User: How can a nanobody grip a surface of methionines and other nonpolar side chains interspersed with charged ones? The target is a DUF6881 domain-containing protein from Burkholderiaceae.

Target sequence: MIYVCVRWIHAIPSEPVFIYSEIDPDNFELRKVEVCADGRMGLSDGANSDGETMLSTEPLPSLQEIATDPQFVPVEITQEEFEMMWPAALLMRRA

Starting nanobody: EVQLLESGGGEVQPGGSLRLSCAASGFTSDNTIDSWYRQAPGKQREWVSTIYSGGDTGYAESVKGRFTISRDNAKNTLYLQMSSLRAEDTAVYYCAKINFWEEGGDLQIDHYWGQGTLVTVKP

Modelled complex:
């Protein structure tokens, strides 16, 4: 398992600016938390979804590949940092 | 630099009450999500409760109706009022803070943990 936070640099209000992912050894997302510029959050684990946040259906590229696009700034994070975000996203859901 | 310091832990009889505090220092944002976690001996750290800066709260099922999270913004202090304590509530309790802030119009997120305070419910 690895845990990643990708900062996405853009000006689209409806799209997230931080994307937290739990990624299995085959590079598939297992859980995801998205954070918008106004602090609104979405989440998915495949079974739980707010209808806006969805897991990738394809393996994720490596952090090095992601970083080749200057709109993305990937950082590997700890499991504890991801687990701090997951309950927060559950609380902040408005669905 | 942000520091979180828990206090209020101790020994208590079953059915008793304790109030935990988490004082934050070095903090410069008013948009936070504050949480309590706990870790019993030999177990993984588990989520207990969360409060959002707008006042919404959430609780783990095992503590609903017995624990109340609150915060005092003037003192920059997070609280956990624990009541009807049971032996299974024995753990080291940690506060956690997710801090949202802006730099040059860009949203930033920081994550902080406290060092923990021990709560022991005597058999």
């Amino acid at each position: 398992m690895i845990y990643v936070c990708v900062r996405w640099i853009h000006a689209i209000p409806s799209e997230p600016v931080f994307i937290y992912s739990e990624i299995d050894p085959d590079n598939f997302e297992l859980r995801k938390v998205e954070v918008c510029a106004d602090g609104r959050m979405g989440l998915s684990d495949g079974a739980n979804s707010d209808g806006e946040t969805m897991l990738s259906t394809e393996p994720l590229p490596s952090l090095q590949e992601i970083a080749t696009d200057p709109q993305f700034v990937p950082v590997e994070i700890t499991q504890e940092e991801f687990e701090m975000m997951w309950p927060a996203a559950l609380l902040m859901r408005r669905a | 630099e942000v520091q979180l310091l828990e206090s209020g832990g101790g020994e208590v009889q079953p059915g008793g009450s304790l109030r935990l505090s988490c004082a934050a220092s070095g903090f410069t944002s008013d948009n936070t999500i504050d949480s309590w976690y706990r870790q019993a001996p030999g177990k993984q750290r588990e989520w207990v409760s969360t409060i959002y800066s707008g006042g919404d709260t959430g609780y783990a099922e095992s503590v609903k109706g017995r624990f109340t999270i609150s915060r005092d913004n003037a003192k920059n202090t997070l609280y956990l009022q624990m009541s009807s304590l049971r032996a299974e509530d024995t753990a080291v309790y940690y506060c956690a803070k997710i801090n949202f802030w802006e730099e040059g119009g860009d949203l930033q997120i920081d994550h902080y943990w406290g060092q923990g305070t021990l709560v022991t419910v005597k058999p």

Advisor: It must cover the nonpolar atoms without burying charges unpaired. Initially, its CDR3 spans target strands and a helical stretch, which CDR1, CDR2 and the framework also touch. Numbering is sequential along each chain, not by an antibody scheme. All structures and binding effects here are computed predictions, not measurements.

User: For the first round, does Ile109Phe make the binder stick better? Ile109, in CDR3, rests against the target's Phe18 and Val35.

Advisor: No, predicted binding is worse, and the starting design remains the current lead. The phenylalanine has no reliable placement. An aromatic ring may be too bulky for this spot on the strands.

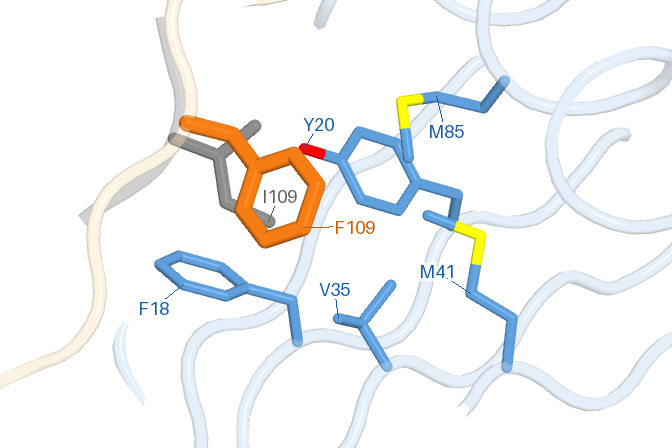
Ile109Phe, with the old side chain gray, the new one orange, and target residues including Phe18 and Val35 blue. In every panel, a dashed line is a polar contact in that particular model; some don't hold up in repeat predictions, and the text doesn't count them.

User: Assess whether Ile98Tyr damages binding. This CDR3 isoleucine lies against the target's helical Met84 and Met85.

Advisor: It does; modelled binding suffers, so the substitution is dropped. No dependable pose emerges, but the methionines plausibly suit a compact hydrocarbon better than a long ring with a polar tip.

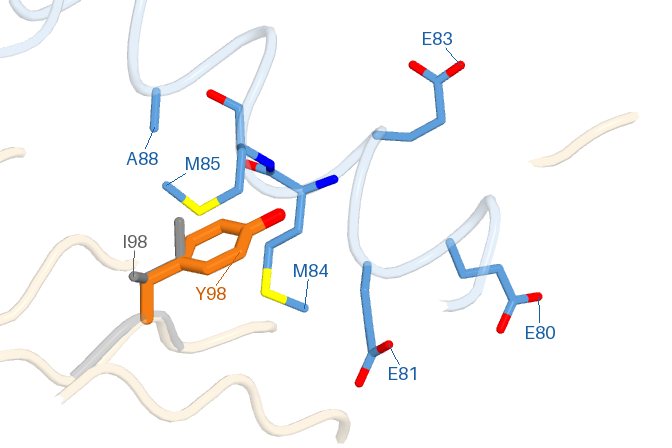
Ile98Tyr laid onto the earlier design's pose, near target Met84 and Met85.

User: CDR3's Gln108 only grazes the target's Arg7 and Phe18. If we swap in Gln108Glu, does the binder hold on any differently?

Advisor: Yes, it is predicted to hold on better, and this becomes the current lead. Glu108 forms a salt bridge with Arg7, while the binder's Asp106 loses its own bridge to that arginine and Leu107 loses contact with target Val17. Position 108 may simply be the better place from which to pair the charge.

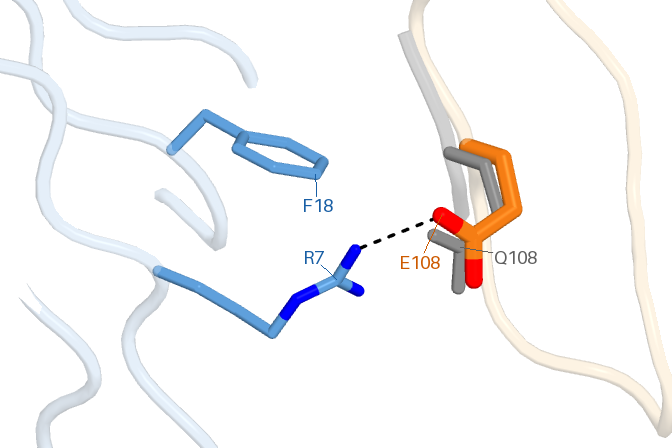
Gln108Glu beside target Arg7 and Phe18.

User: His111 in CDR3 hydrogen-bonds to target Tyr20 and presses against it, Met84 and Met85. If I introduce His111Trp, does binding go down?

Advisor: Yes, predicted binding drops sharply, and histidine stays. The variant's pose is uncertain; the double ring probably needs more room than exists between strand and helix.

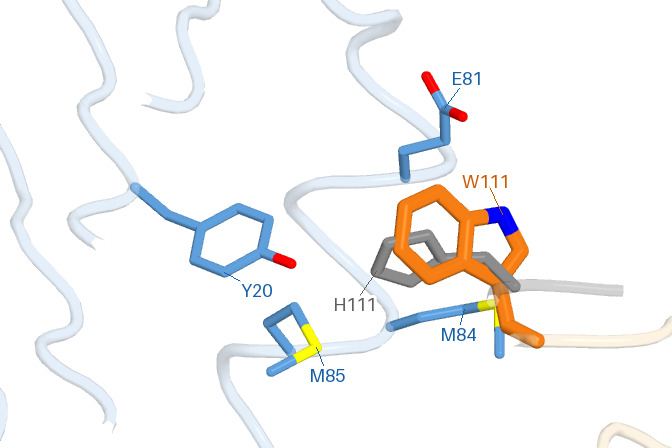
His111Trp among target Tyr20, Glu81, Met84 and Met85.

User: Does Ile33Arg/Tyr52Asn/Tyr112Pro improve binding, or is it a liability? Ile33 in CDR1 touches target Ala88 and Met92. Tyr52 in CDR2 hydrogen-bonds to their backbones and leans on Leu91 and Met92, while CDR3's Tyr112 just brushes target Met84.

Advisor: It is a severe predicted liability and is set aside, with no trustworthy pose. Arginine brings charge to a nonpolar patch, asparagine removes a ring, and proline constrains the backbone, but their effects cannot be separated here.

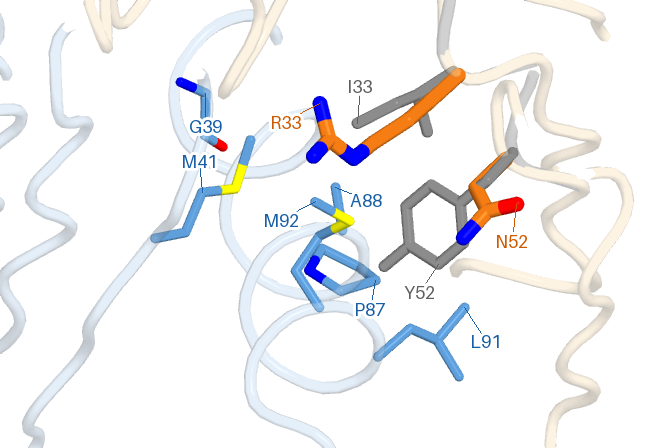
Ile33Arg and Tyr52Asn laid onto the earlier design's pose, near target Ala88, Leu91 and Met92.

User: Would Ile109Phe make the binder better now that it carries Glu108? Ile109 still meets target Phe18 and Val35.

Advisor: Probably not; predicted binding looks far worse, so isoleucine stays. Again the ring cannot be placed reliably. Two backgrounds now suggest that this patch prefers the smaller, branched side chain.

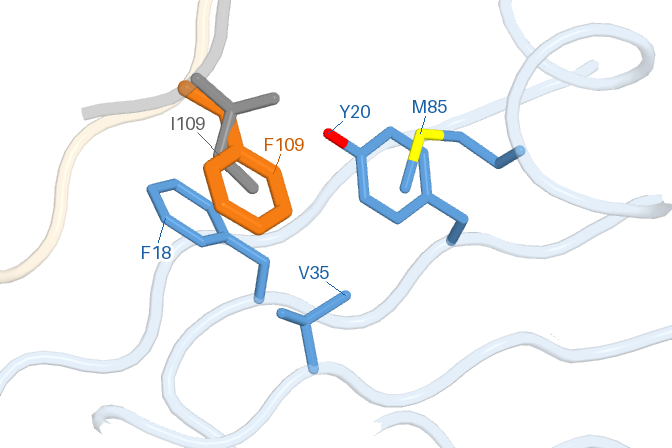
Ile109Phe with target Phe18, Tyr20, Val35 and Met85.

User: Does Ile33Val, trimming the CDR1 residue against target Ala88 and Met92, make the binder stick better?

Advisor: Yes, it improves computed binding and joins Glu108 in the current lead. Valine keeps the Ala88 contact but not Met92 in this model. The binder's Asp56 now reaches target Leu91, and Leu107 regains target Val17. Removing one carbon may let the surrounding surfaces settle closer.

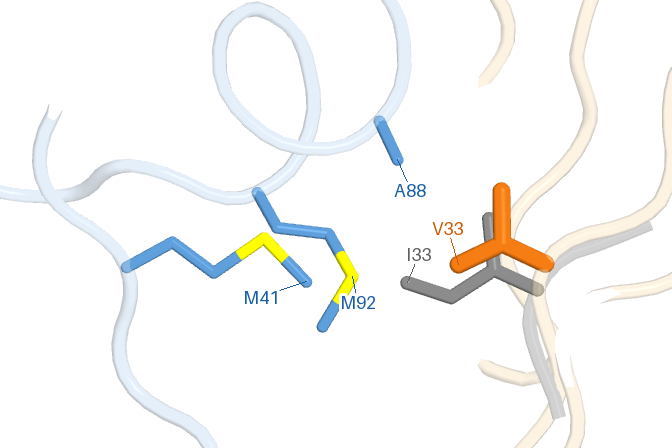
Ile33Val near target Met41, Ala88 and Met92.

User: Assess whether Tyr52Thr damages binding. In the current lead, this CDR2 tyrosine rests on target Met92.

Advisor: It doesn't; predicted binding improves, and threonine is carried forward. It touches both Leu91 and Met92 of the target, though the binder's Asp56 gives up Leu91. A short, branched side chain may fit the end of the helix more snugly than a ring.

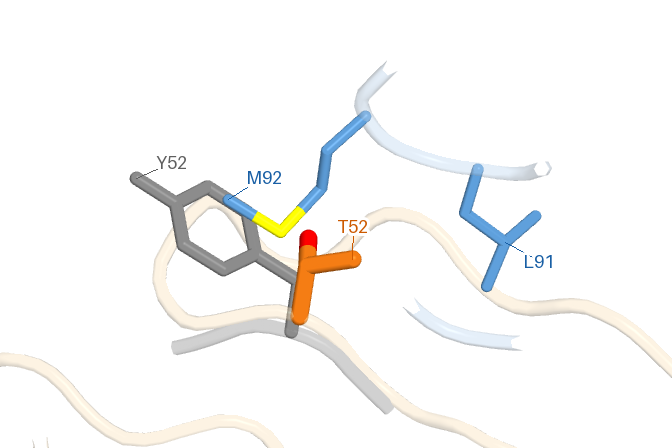
Tyr52Thr beside target Leu91 and Met92.

User: Asn31 in CDR1 has no consistent contact with the target. With Asn31Met, does the binder hold on any differently?

Advisor: Not really; the predicted hold is about the same, and the current lead stands. Methionine reaches target Gly39, while the binder's His111 loses its hydrogen bond to Tyr20. The gain and loss may offset each other.

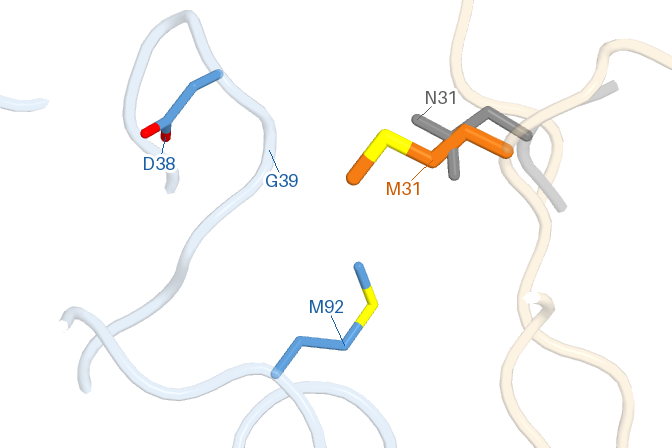
Asn31Met with target Asp38, Gly39 and Met92.

User: Gly54 in CDR2 also lacks a steady partner on the target. So if I introduce Gly54Ala, does binding go down?

Advisor: No, it is expected to hold steady, and alanine is not adopted. It makes no lasting contact either, so the added methyl presumably has nothing to bury against.

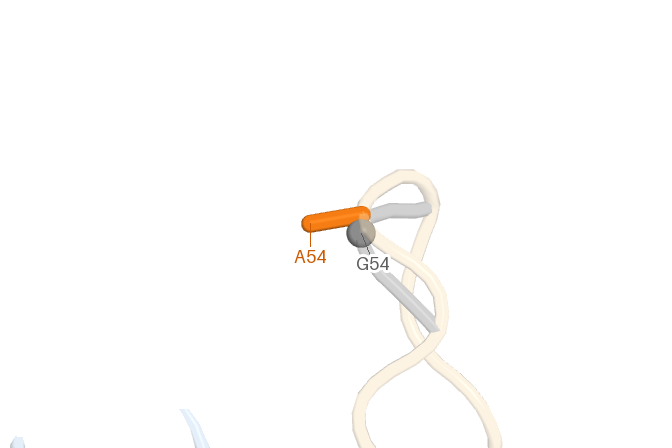
Gly54Ala, with no target residue close enough to be drawn.

User: With Glu108, Val33 and Thr52 in place, does Ile98Tyr improve binding, or is it a liability? Ile98 still sits on target Met84 and Met85.

Advisor: It is a large liability in the prediction, and isoleucine stays. Once more there is no convincing pose, which suggests that the substitutions elsewhere have made no room for tyrosine.

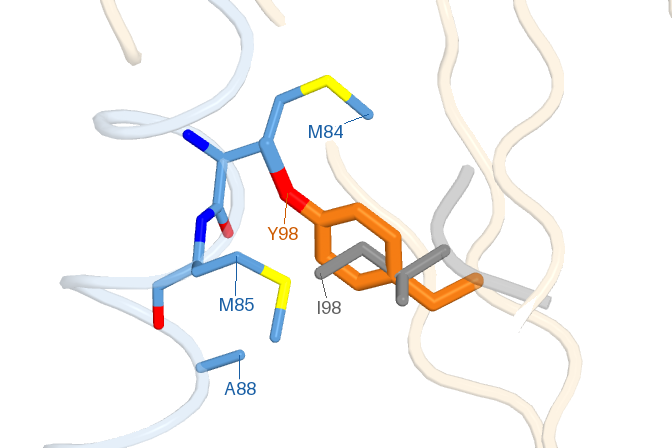
Ile98Tyr near target Met84, Met85 and Ala88.

User: Would Leu107Ile make the binder better? This CDR3 leucine contacts target Phe18 and Ala37, and its backbone hydrogen-bonds to Arg7.

Advisor: Probably not; modelled binding looks far worse, so leucine is kept. Isoleucine retains only Ala37. The two are equal in size and similarly nonpolar, so shape is the likely cause: branching next to the backbone may both miss Phe18 and disturb the hydrogen bond.

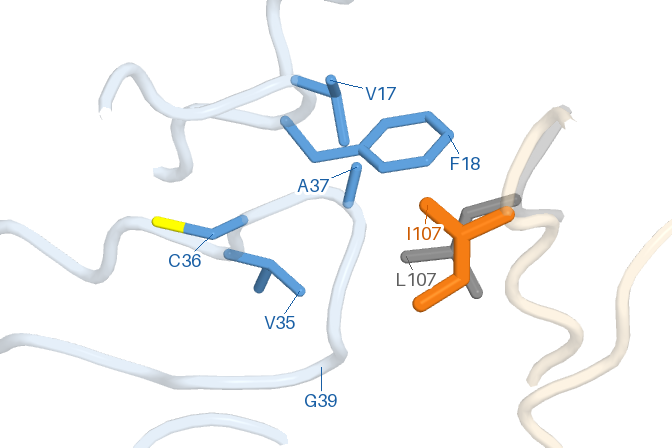
Leu107Ile among target Val17, Phe18 and Ala37.

User: Does Leu107Asn make it stick better, starting from those same contacts with target Phe18, Ala37 and Arg7?

Advisor: No, it makes predicted binding much worse and is discarded. Asparagine also keeps only Ala37, and the binder's Glu108 loses its salt bridge to Arg7. Asparagine branches where leucine does but is polar, so the position seems to need both leucine's shape and its hydrocarbon surface.

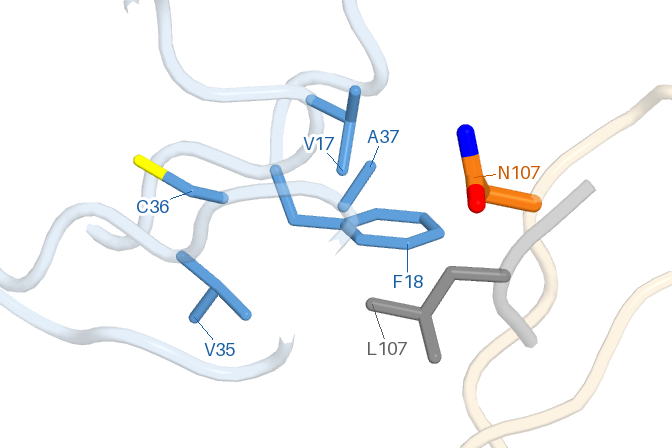
Leu107Asn among target Val17, Phe18 and Ala37.

User: Assess whether Asn31Met/Phe100Leu/His111Phe damages binding. Asn31 has no steady partner, and CDR3's Phe100 skims target Val35 and Met41. His111 hydrogen-bonds to target Tyr20 and nestles among Tyr20, Glu81, Met84 and Met85.

Advisor: It doesn't; computed binding improves, and all three enter the current lead. Met31 touches target Met92, and Leu100 lightly brushes Val35, Gly39 and Met41. Phe111 keeps histidine's four neighbours without the hydrogen bond, and the binder's framework Tyr37 gains contact with target Met84.

A single nonpolar ring may suit the methionines while avoiding tryptophan's bulk. Still, no one substitution can take the credit: Asn31Met alone looks neutral, and the other two are not isolated.

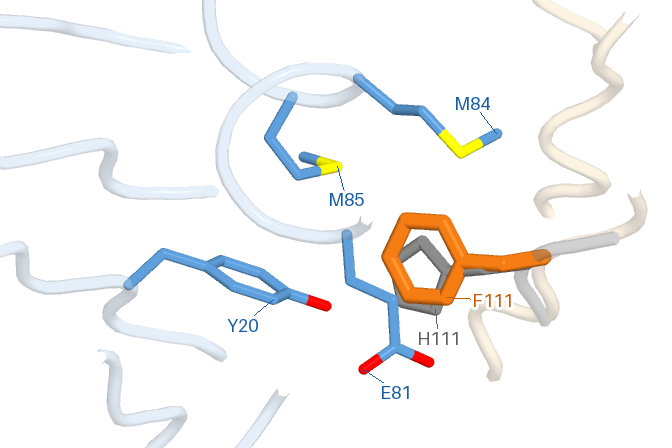
His111Phe among target Tyr20, Glu81, Met84 and Met85.

User: Ala96, at the base of CDR3, touches target Met84. If we swap in Ala96Phe, does the hold change?

Advisor: Yes, the binder is predicted to lose much of its hold, so alanine stays. The ring still touches Met84, but the binder's Ile98 loses both target methionines, and Tyr37 loses its hydrogen bond to the backbone of target Glu83. A new salt bridge from binder Arg45 to target Glu80 does not compensate. The ring probably props the surfaces apart.

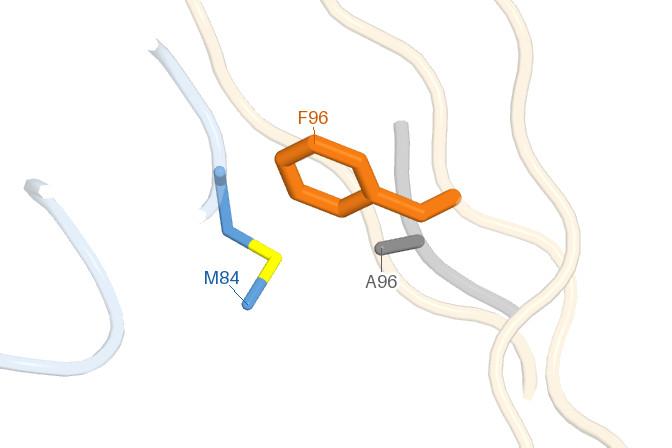
Ala96Phe beside target Met84.

User: If I introduce Met31Asn/Glu108Gln/Phe111His, does binding go down? On the target, Met31 touches Met92, Glu108 pairs with Arg7, and Phe111 contacts Tyr20, Glu81, Met84 and Met85.

Advisor: Yes, predicted binding drops, and the current lead stands. Asn31 has no steady contact, Gln108 only grazes Arg7 and Phe18, and His111 regains the Tyr20 hydrogen bond but loses Met85. The binder's Tyr37 and Thr52 also let go of Met84 and Met92, respectively. Lost charge pairing and nonpolar contact are plausible causes, though this round speaks only for the three together.

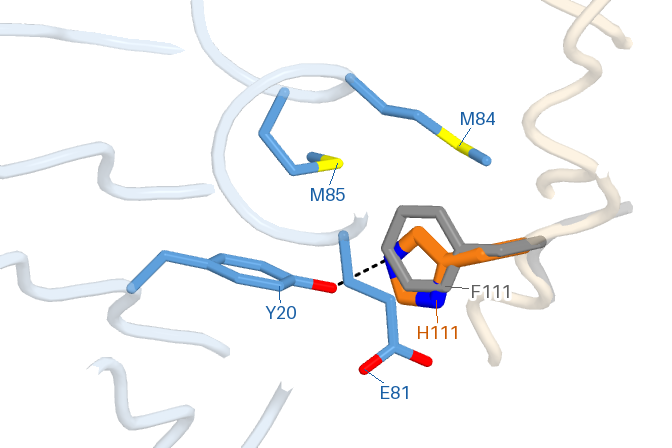
Phe111His among target Tyr20, Glu81, Met84 and Met85.

User: Which design comes out best overall?

Advisor: The one carrying Asn31Met/Ile33Val/Tyr52Thr/Phe100Leu/Gln108Glu/His111Phe. It is predicted to bind far better than the starting nanobody, with a confidently modelled interface.

Final sequence: EVQLLESGGGEVQPGGSLRLSCAASGFTSDMTVDSWYRQAPGKQREWVSTITSGGDTGYAESVKGRFTISRDNAKNTLYLQMSSLRAEDTAVYYCAKINLWEEGGDLEIDFYWGQGTLVTVKP

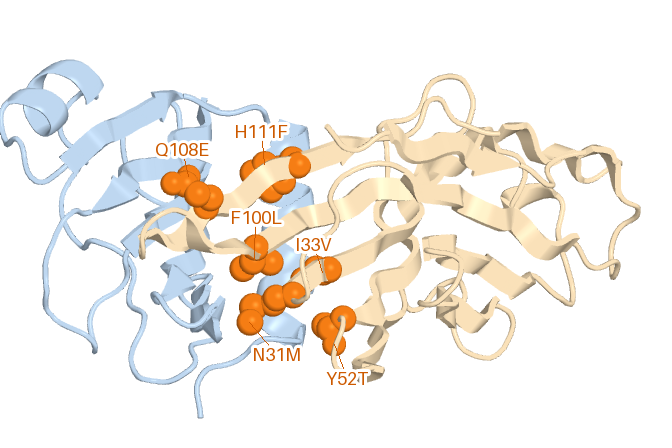
The whole final complex, with the target pale blue, the binder pale orange, and side chains that differ from the start as orange spheres.

User: What does this target want from a binder?

Advisor: The predictions favor closely fitted nonpolar side chains plus a well-placed charge. Along the target's strands, that means binder Leu107 against Val17, Phe18 and neighbouring Ala37, Ile109 against Phe18, Tyr20 and Val35, and Glu108 paired with Arg7.

Around target Met84 and Met85, they favor a small Ala96 and an aliphatic Ile98. Phe111 fits here too, though its support comes only from combined substitutions. Toward target Ala88, Leu91 and Met92, they favor the compact Val33 and Thr52. The binder's Tyr37, Trp47, Thr50 and Trp113 also line the helix, but no round varies them.

The predictions argue against aromatic rings at binder positions 96, 98 and 109, tryptophan at 111, and either isoleucine or asparagine at 107. On this surface, they favor matching the shape over adding nonpolar bulk.